# Designing a minibinder against At5g22580

The target is At5g22580, a plant protein with a stress-response A/B barrel domain. The site is a mostly helical surface that mixes charged, small polar and nonpolar side chains.

Target sequence: MATSGFKHLVVVKFKEDTKVDEILKGLENLVSQIDTVKSFEWGEDKESHDMLRQGFTHAFSMTFENKDGYVAFTSHPLHVEFSAAFTAVIDKIVLLDFPVAAVKSSVVATP

Starting binder, 69 residues: GPDSLEAARRNFDEFLLYGLDNPRALYKYEGVFRRALRAVRGDRAARAAVRAMLRVARRYIREYRRRAQ

Predicted starting complex, target first:
Amino acid sequence: MATSGFKHLVVVKFKEDTKVDEILKGLENLVSQIDTVKSFEWGEDKESHDMLRQGFTHAFSMTFENKDGYVAFTSHPLHVEFSAAFTAVIDKIVLLDFPVAAVKSSVVATP
Amino acid sequence: GPDSLEAARRNFDEFLLYGLDNPRALYKYEGVFRRALRAVRGDRAARAAVRAMLRVARRYIREYRRRAQ
């Protein structure tokens, strides 16, 4: 059977006066050092309606080949240290970790 | 084994979410990670992870002691 990917999705609001650029740089650096992370994207939401956004400001999305890759990431000593620093500056967080159930896409090969 | 590392990871999340404001929790979680370190004996990667958790817990204990003086 084909293995599905595994998604690590994090949505946060940072505490007031957090040096968010420094946190984001630290996260990008962390991800670059752990090869089980197959993709990493983040963004700041300034687009959605306030009531629907509910005060959250940033989203982070990481994909792994499978759950083992995700476990290797979250258990990595560098991640353990980073998560302590990260938790200290978040006001609120939603964390979703899941095997990917379905993908609708047609990948168009590019020459 | 893998179950011992998974349990340690869950305890570490609890520690960061709930354990930092309560000195009794700091010592409790330090003990949890010490036990976990023994439970993952023979697994180099798991031991490295748990050792990092223990370092973090001990750092908070030192900071608590410093502030309490």

Every structure and every shift in binding described here is a computational prediction, unconfirmed by experiment.

Binder helices 1 and 3 face the target. Each trial alters the working design, meaning the best design so far.

## The polar contacts at target T74 and E81

Q: What verdict would you give R9A, V32I and R51E together?

A: Unfavourable; predicted binding goes down. R9, on binder helix 1, hydrogen-bonds to target Y70 and T74 and rests against T74, while alanine makes no lasting contact. Binder positions 32 and 51 stay clear of the target before and after, so R9A is the likeliest cause, though it is not isolated.

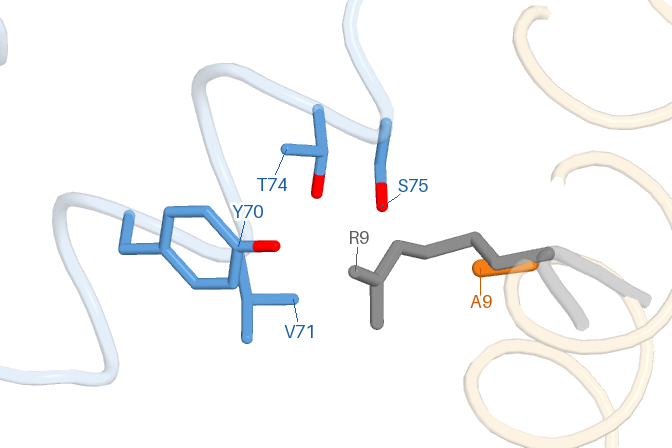
R9A beside target Y70, T74 and S75, with the old side chain gray, the new one orange and target residues blue. Throughout, dashed lines are the polar contacts of just the one model drawn; only those that persist from model to model count as bonds in the text.

Q: How would you characterise the binding outcome of R55N?

A: Binding is predicted to be impaired. R55, on binder helix 3, forms a salt bridge with target E81. The shorter, neutral asparagine loses that contact, which probably explains the decline.

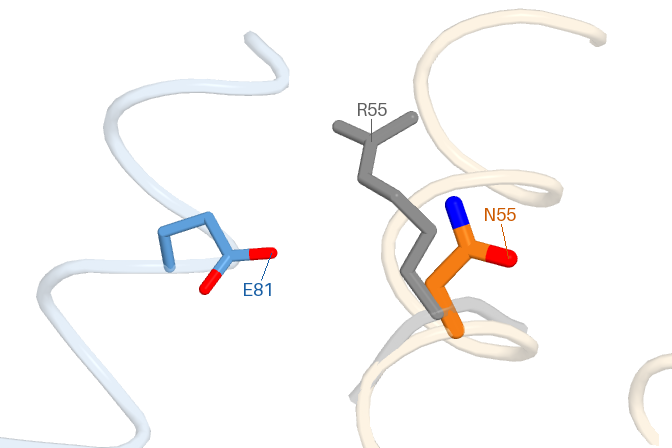
R55N beside target E81.

## The helical face around target V80

Q: What do you predict for target engagement with A52M, R55H and Y60F?

A: Probably far weaker engagement. On binder helix 3, A52 fits against target P77 and V80, R55 pairs with target E81, and Y60 grazes target A84. The variant cannot be placed reliably, so its contacts are unknown. Methionine may crowd a tight spot, while histidine gives up most of the positive charge.

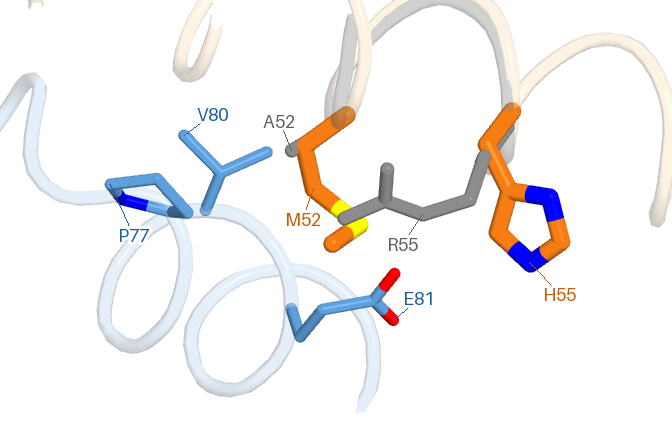
A52M and R55H overlaid on the earlier pose, near target P77, V80 and E81.

Q: What is your verdict on L16R, A49T and R59Y?

A: Strongly unfavourable; computed binding falls steeply. Binder L16 lies against target S83, A84 and T87, binder A49 meets target S75, and binder R59 forms a salt bridge with target E81. No dependable binding arrangement remains. Putting charge into the leucine's patch or losing the bridge could each contribute.

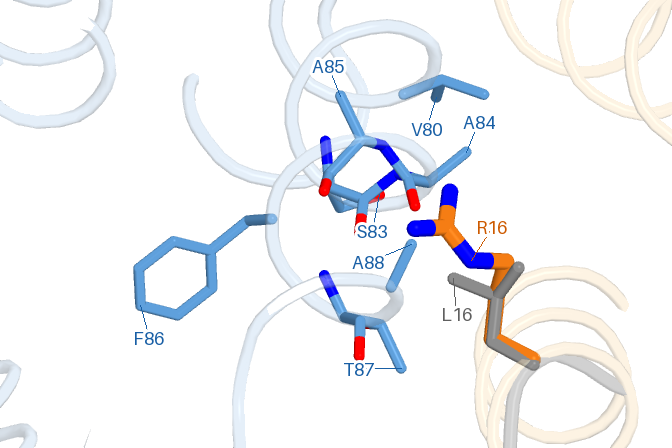
L16R overlaid on the earlier pose, near target S83, A84 and T87.

Q: How would you characterise binding with R9I, M53Y and R59Y?

A: It is severely impaired in the prediction. The changes remove binder R9's hydrogen-bonding group and R59's charge, and put a rigid ring where binder M53 meets target V80. The variant's placement is uncertain, and the effects cannot be separated.

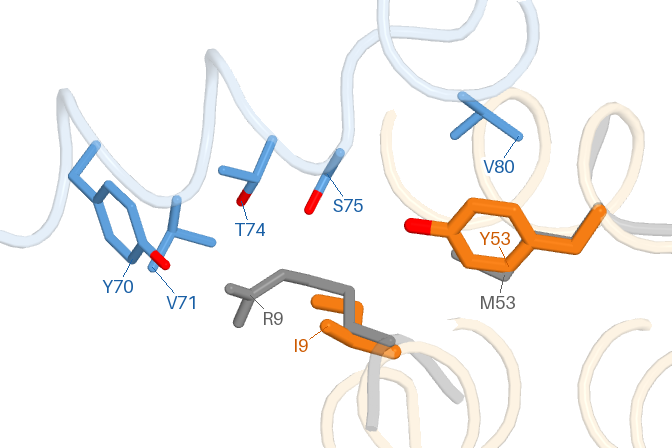
R9I and M53Y overlaid on the earlier pose, near target Y70, T74 and V80.

Q: What does F12E do to target engagement?

A: Engagement is expected to be far weaker. F12, on binder helix 1, presses its ring against target V80, and with glutamate no convincing complex emerges. A carboxylate is probably costly to bury against nonpolar valine.

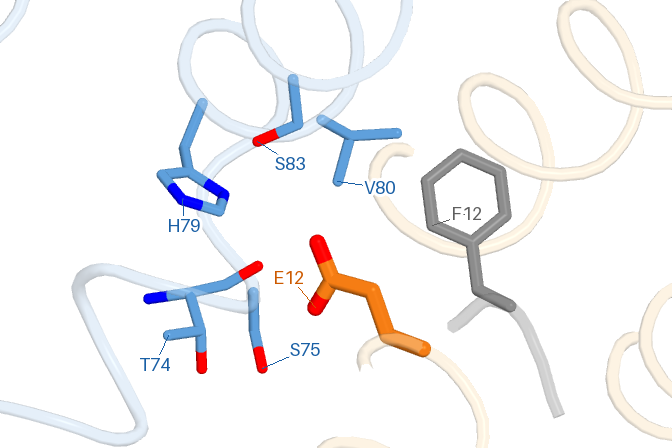
F12E near target H79, V80 and S83.

Q: What verdict would you give L16P, A49E and Y60F?

A: Very unfavourable; predicted binding drops sharply. Binder L16 covers target S83, A84 and T87, binder A49 touches target S75, and binder Y60 skims target A84. The variant has no trustworthy placement. Proline may distort helix 1, and glutamate may be too large for position 49.

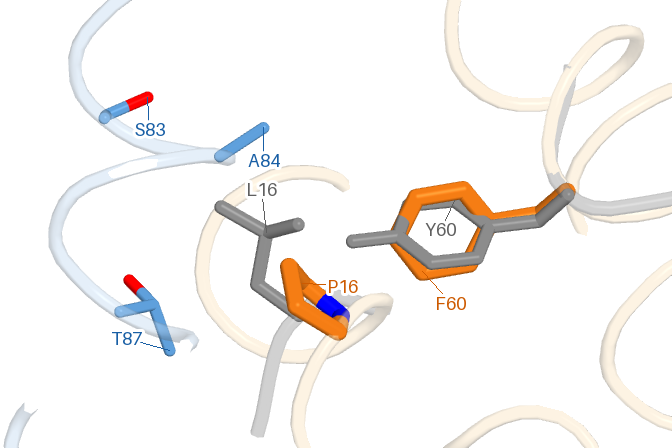
L16P and Y60F overlaid on the earlier pose, near target S83, A84 and T87.

## Side chains and backbone from target T74 to T87

Q: How would you characterise the outcome of R9G?

A: Modelled binding is impaired. Glycine loses binder R9's hydrogen bonds to target Y70 and T74 and offers no packing in return. As with alanine, this suggests that the position needs enough side chain to reach the target. Glycine may also loosen the helix.

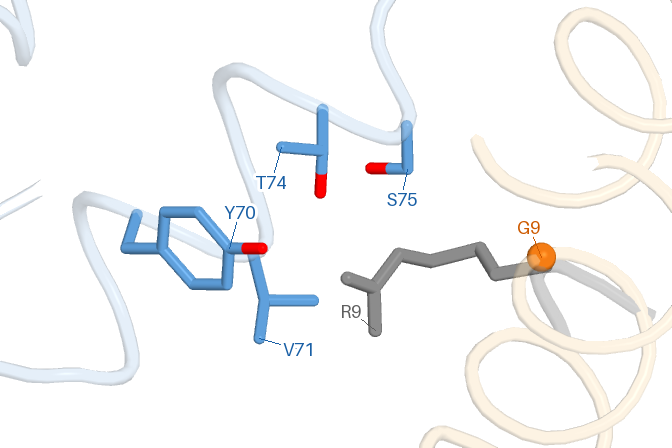
R9G near target Y70, T74 and S75.

Q: What consequence do you predict for A49S?

A: Probably stronger engagement. Serine keeps alanine's packing between binder helix 3 and target S75, and adds a hydrogen bond to the S75 backbone. Binder R9 now touches target S75 too. The hydroxyl seems to add an anchor with little extra bulk, and A49S joins the working design.

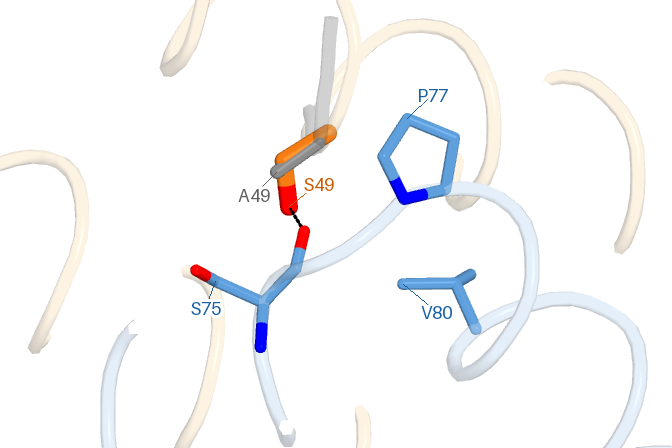
A49S near target S75, P77 and V80.

Q: What is your verdict on L16H, A52N and R59L?

A: Strongly unfavourable; predicted binding goes far down. Polar groups replace binder L16, by target A84, and binder A52, by target P77 and V80, while leucine cannot keep the salt bridge to target E81. Any of these mismatches could matter, but there is no reliable complex to inspect.

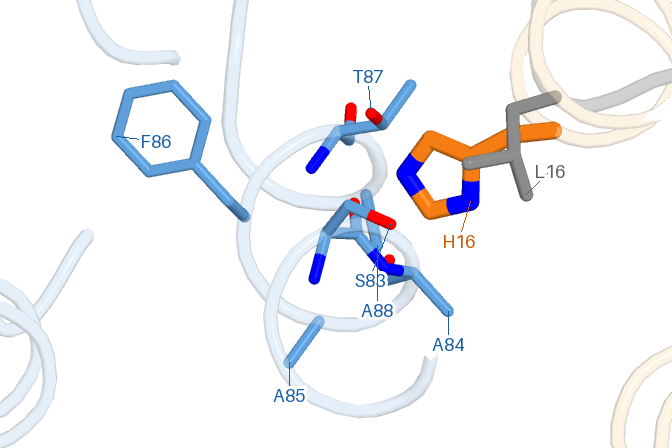
L16H overlaid on the earlier pose, near target S83, A84 and T87.

Q: How would you characterise binding with F12Y?

A: Computed binding improves. Tyrosine preserves the ring's contact with target V80 and adds a hydrogen bond to that residue's backbone. This apparently outweighs the loss of binder R9's contact with target S75. F12Y is carried forward alongside A49S.

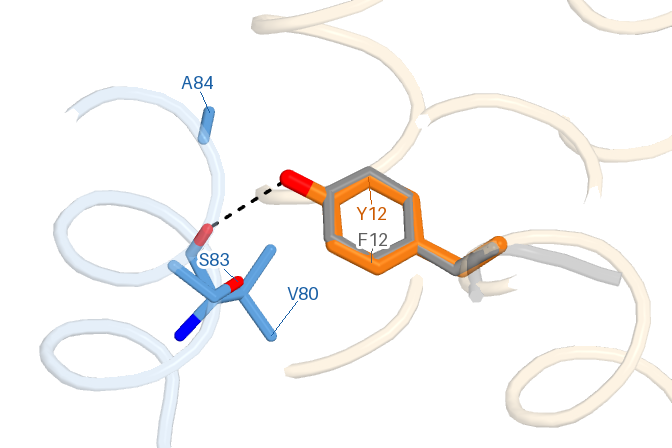
F12Y near target V80, S83 and A84.

## The rim and centre of the interface

Q: What do you predict for engagement with P2R?

A: Probably no change. At the start of binder helix 1, proline has no persistent target contact, and arginine only brushes target D68, perhaps too lightly to matter. The change is not kept.

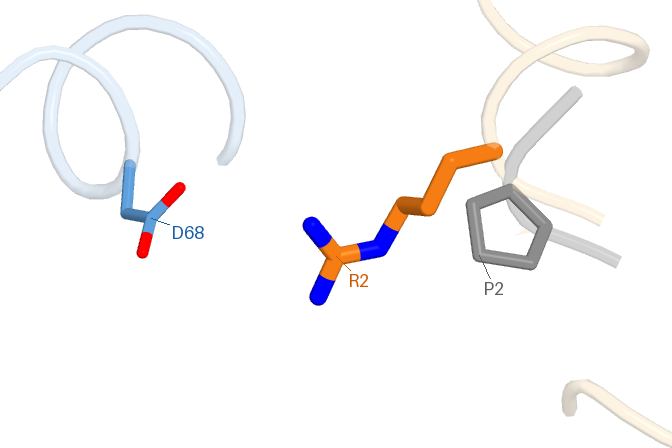
P2R beside target D68.

Q: What verdict would you give R9N, S49L and V56L?

A: Very unfavourable; modelled binding falls a long way. Binder R9 and S49 hydrogen-bond to target T74 and S75 respectively, and binder V56 sits against target A84. The variant finds no dependable fit. Leucine lacks serine's hydroxyl, and both new leucines may crowd helix 3 away from the target.

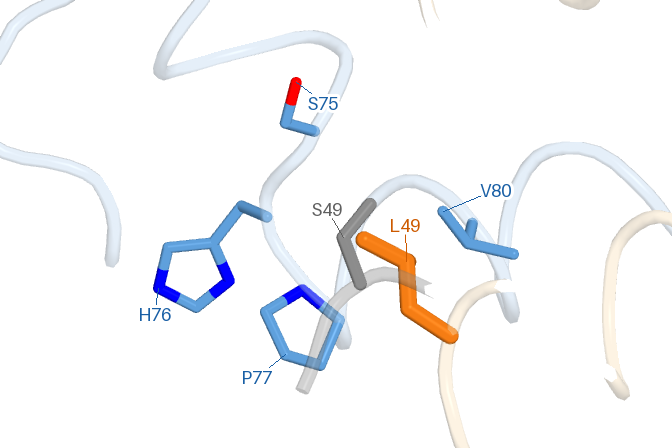
S49L near target S75, H76 and P77.

Q: How would you characterise L16R, S49V and M53G together?

A: Predicted binding is greatly impaired. The changes bring charge to the patch around target A84, remove the hydroxyl that bonds to target S75, and strip away a side chain that meets target V80. With the variant's position unresolved, no single change can be blamed.

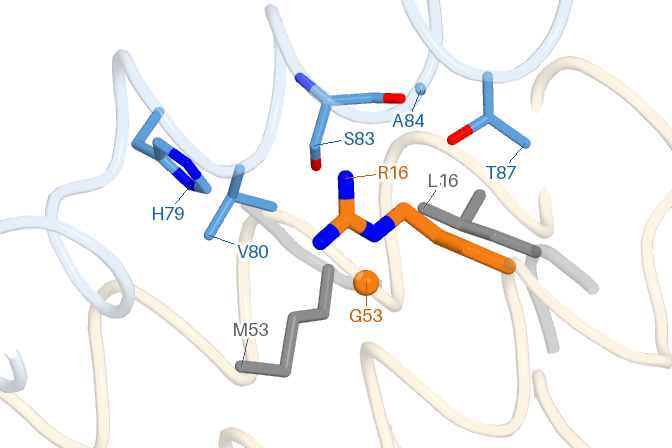
L16R and M53G overlaid on the earlier pose, near target V80, A84 and T87.

Q: What consequence do you predict for A45E?

A: Engagement is expected to stay about the same. Neither alanine nor glutamate holds a target contact from this position on binder helix 3, which may explain the tolerance. The working design keeps A45.

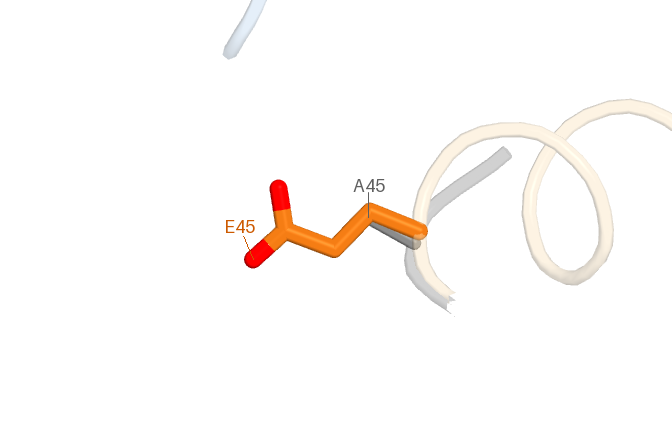
A45E, with no target residue close enough to be drawn.

Q: What is your verdict on R55K?

A: Neutral; predicted binding is flat. Binder R55's salt bridge to target E81 becomes a glancing contact with lysine. Since asparagine fares worse, a nearby positive charge may matter more than the exact bridge. R55 stays.

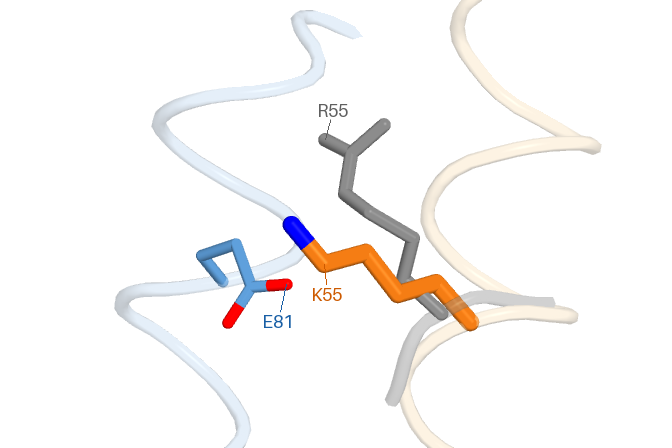
R55K beside target E81.

Q: How would you characterise the outcome of M53S?

A: Computed binding is severely impaired. Binder M53 nestles against target V80, and the serine variant cannot be positioned with confidence. A short polar side chain probably leaves a gap in the nonpolar centre of the interface.

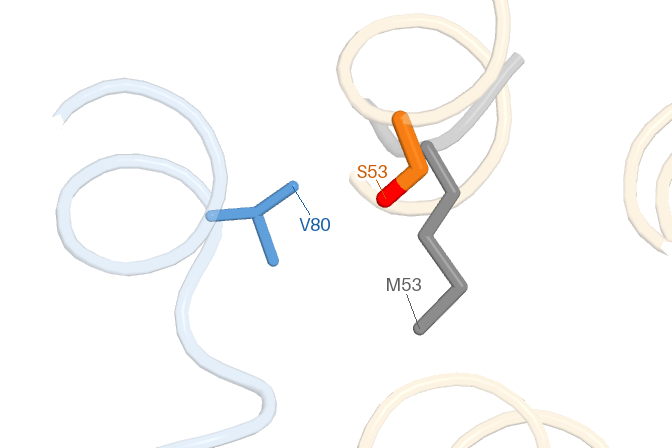
M53S beside target V80.

Q: What do you predict for engagement with P2R, R9L and L20V?

A: Probably stronger engagement. Binder R2, where proline had no regular contact, forms a salt bridge with target D68 and leans on target V71. Binder position 9 trades its hydrogen bond to target T74 for packing against target S75, while loop position 20 stays off the target. Binder E6 also gains a salt bridge with target K67, and binder L17 reaches target T87.

Helix 1 may settle differently, with leucine supplying contact that alanine and glycine cannot. P2R alone is neutral and the other changes are not isolated, so the credit belongs to the combination. All three are kept.

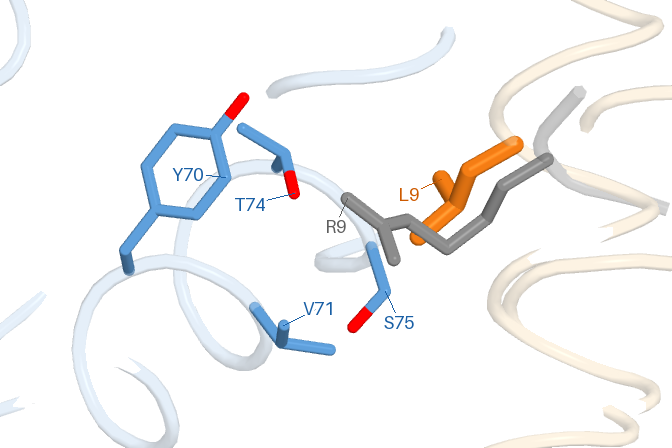
R9L near target V71, T74 and S75.

## The whole interface

The best design carries P2R, R9L, F12Y, L20V and A49S. It is predicted to bind far better than the start, with a confidently modelled interface.

Final sequence: GRDSLEAALRNYDEFLLYGVDNPRALYKYEGVFRRALRAVRGDRAARASVRAMLRVARRYIREYRRRAQ

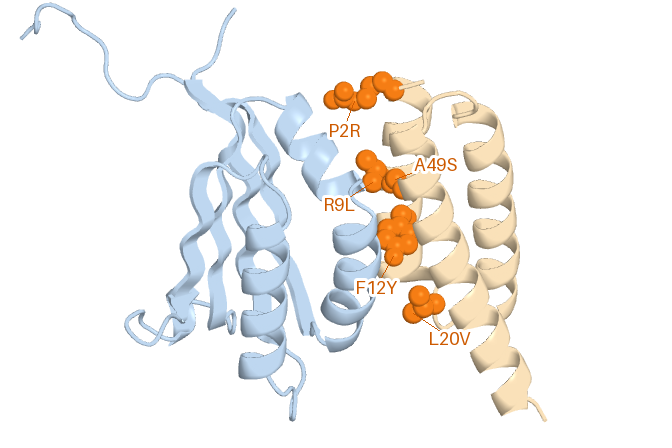
The final complex, with the target pale blue, the binder pale orange and side chains that differ from the start as orange spheres.

The predictions favour a nonpolar centre: an aromatic ring at binder position 12 and methionine at 53, both against target V80. Binder L5, L16, L17, A52 and V56 extend the packing, though none is tested alone. Hydroxyls on binder Y12 and S49 appear to help by reaching the target backbone while preserving that fit.

At the edges, they favour complementary charges: binder R2 and E6 opposite target D68 and K67, and binder R59 opposite target E81. A positive residue at binder position 55 also seems useful, although its bridge is not among the final contacts. Binder position 9 suits a side chain that reaches the target, such as arginine or, in the final combination, leucine.

The clearest things to avoid in the binder are glutamate at 12, serine at 53, glycine at 9 and asparagine at 55. Polar residues or proline at 16, larger side chains at 49, 52 or 56, and loss of charge at 59 also look risky, but that evidence comes only from combined changes.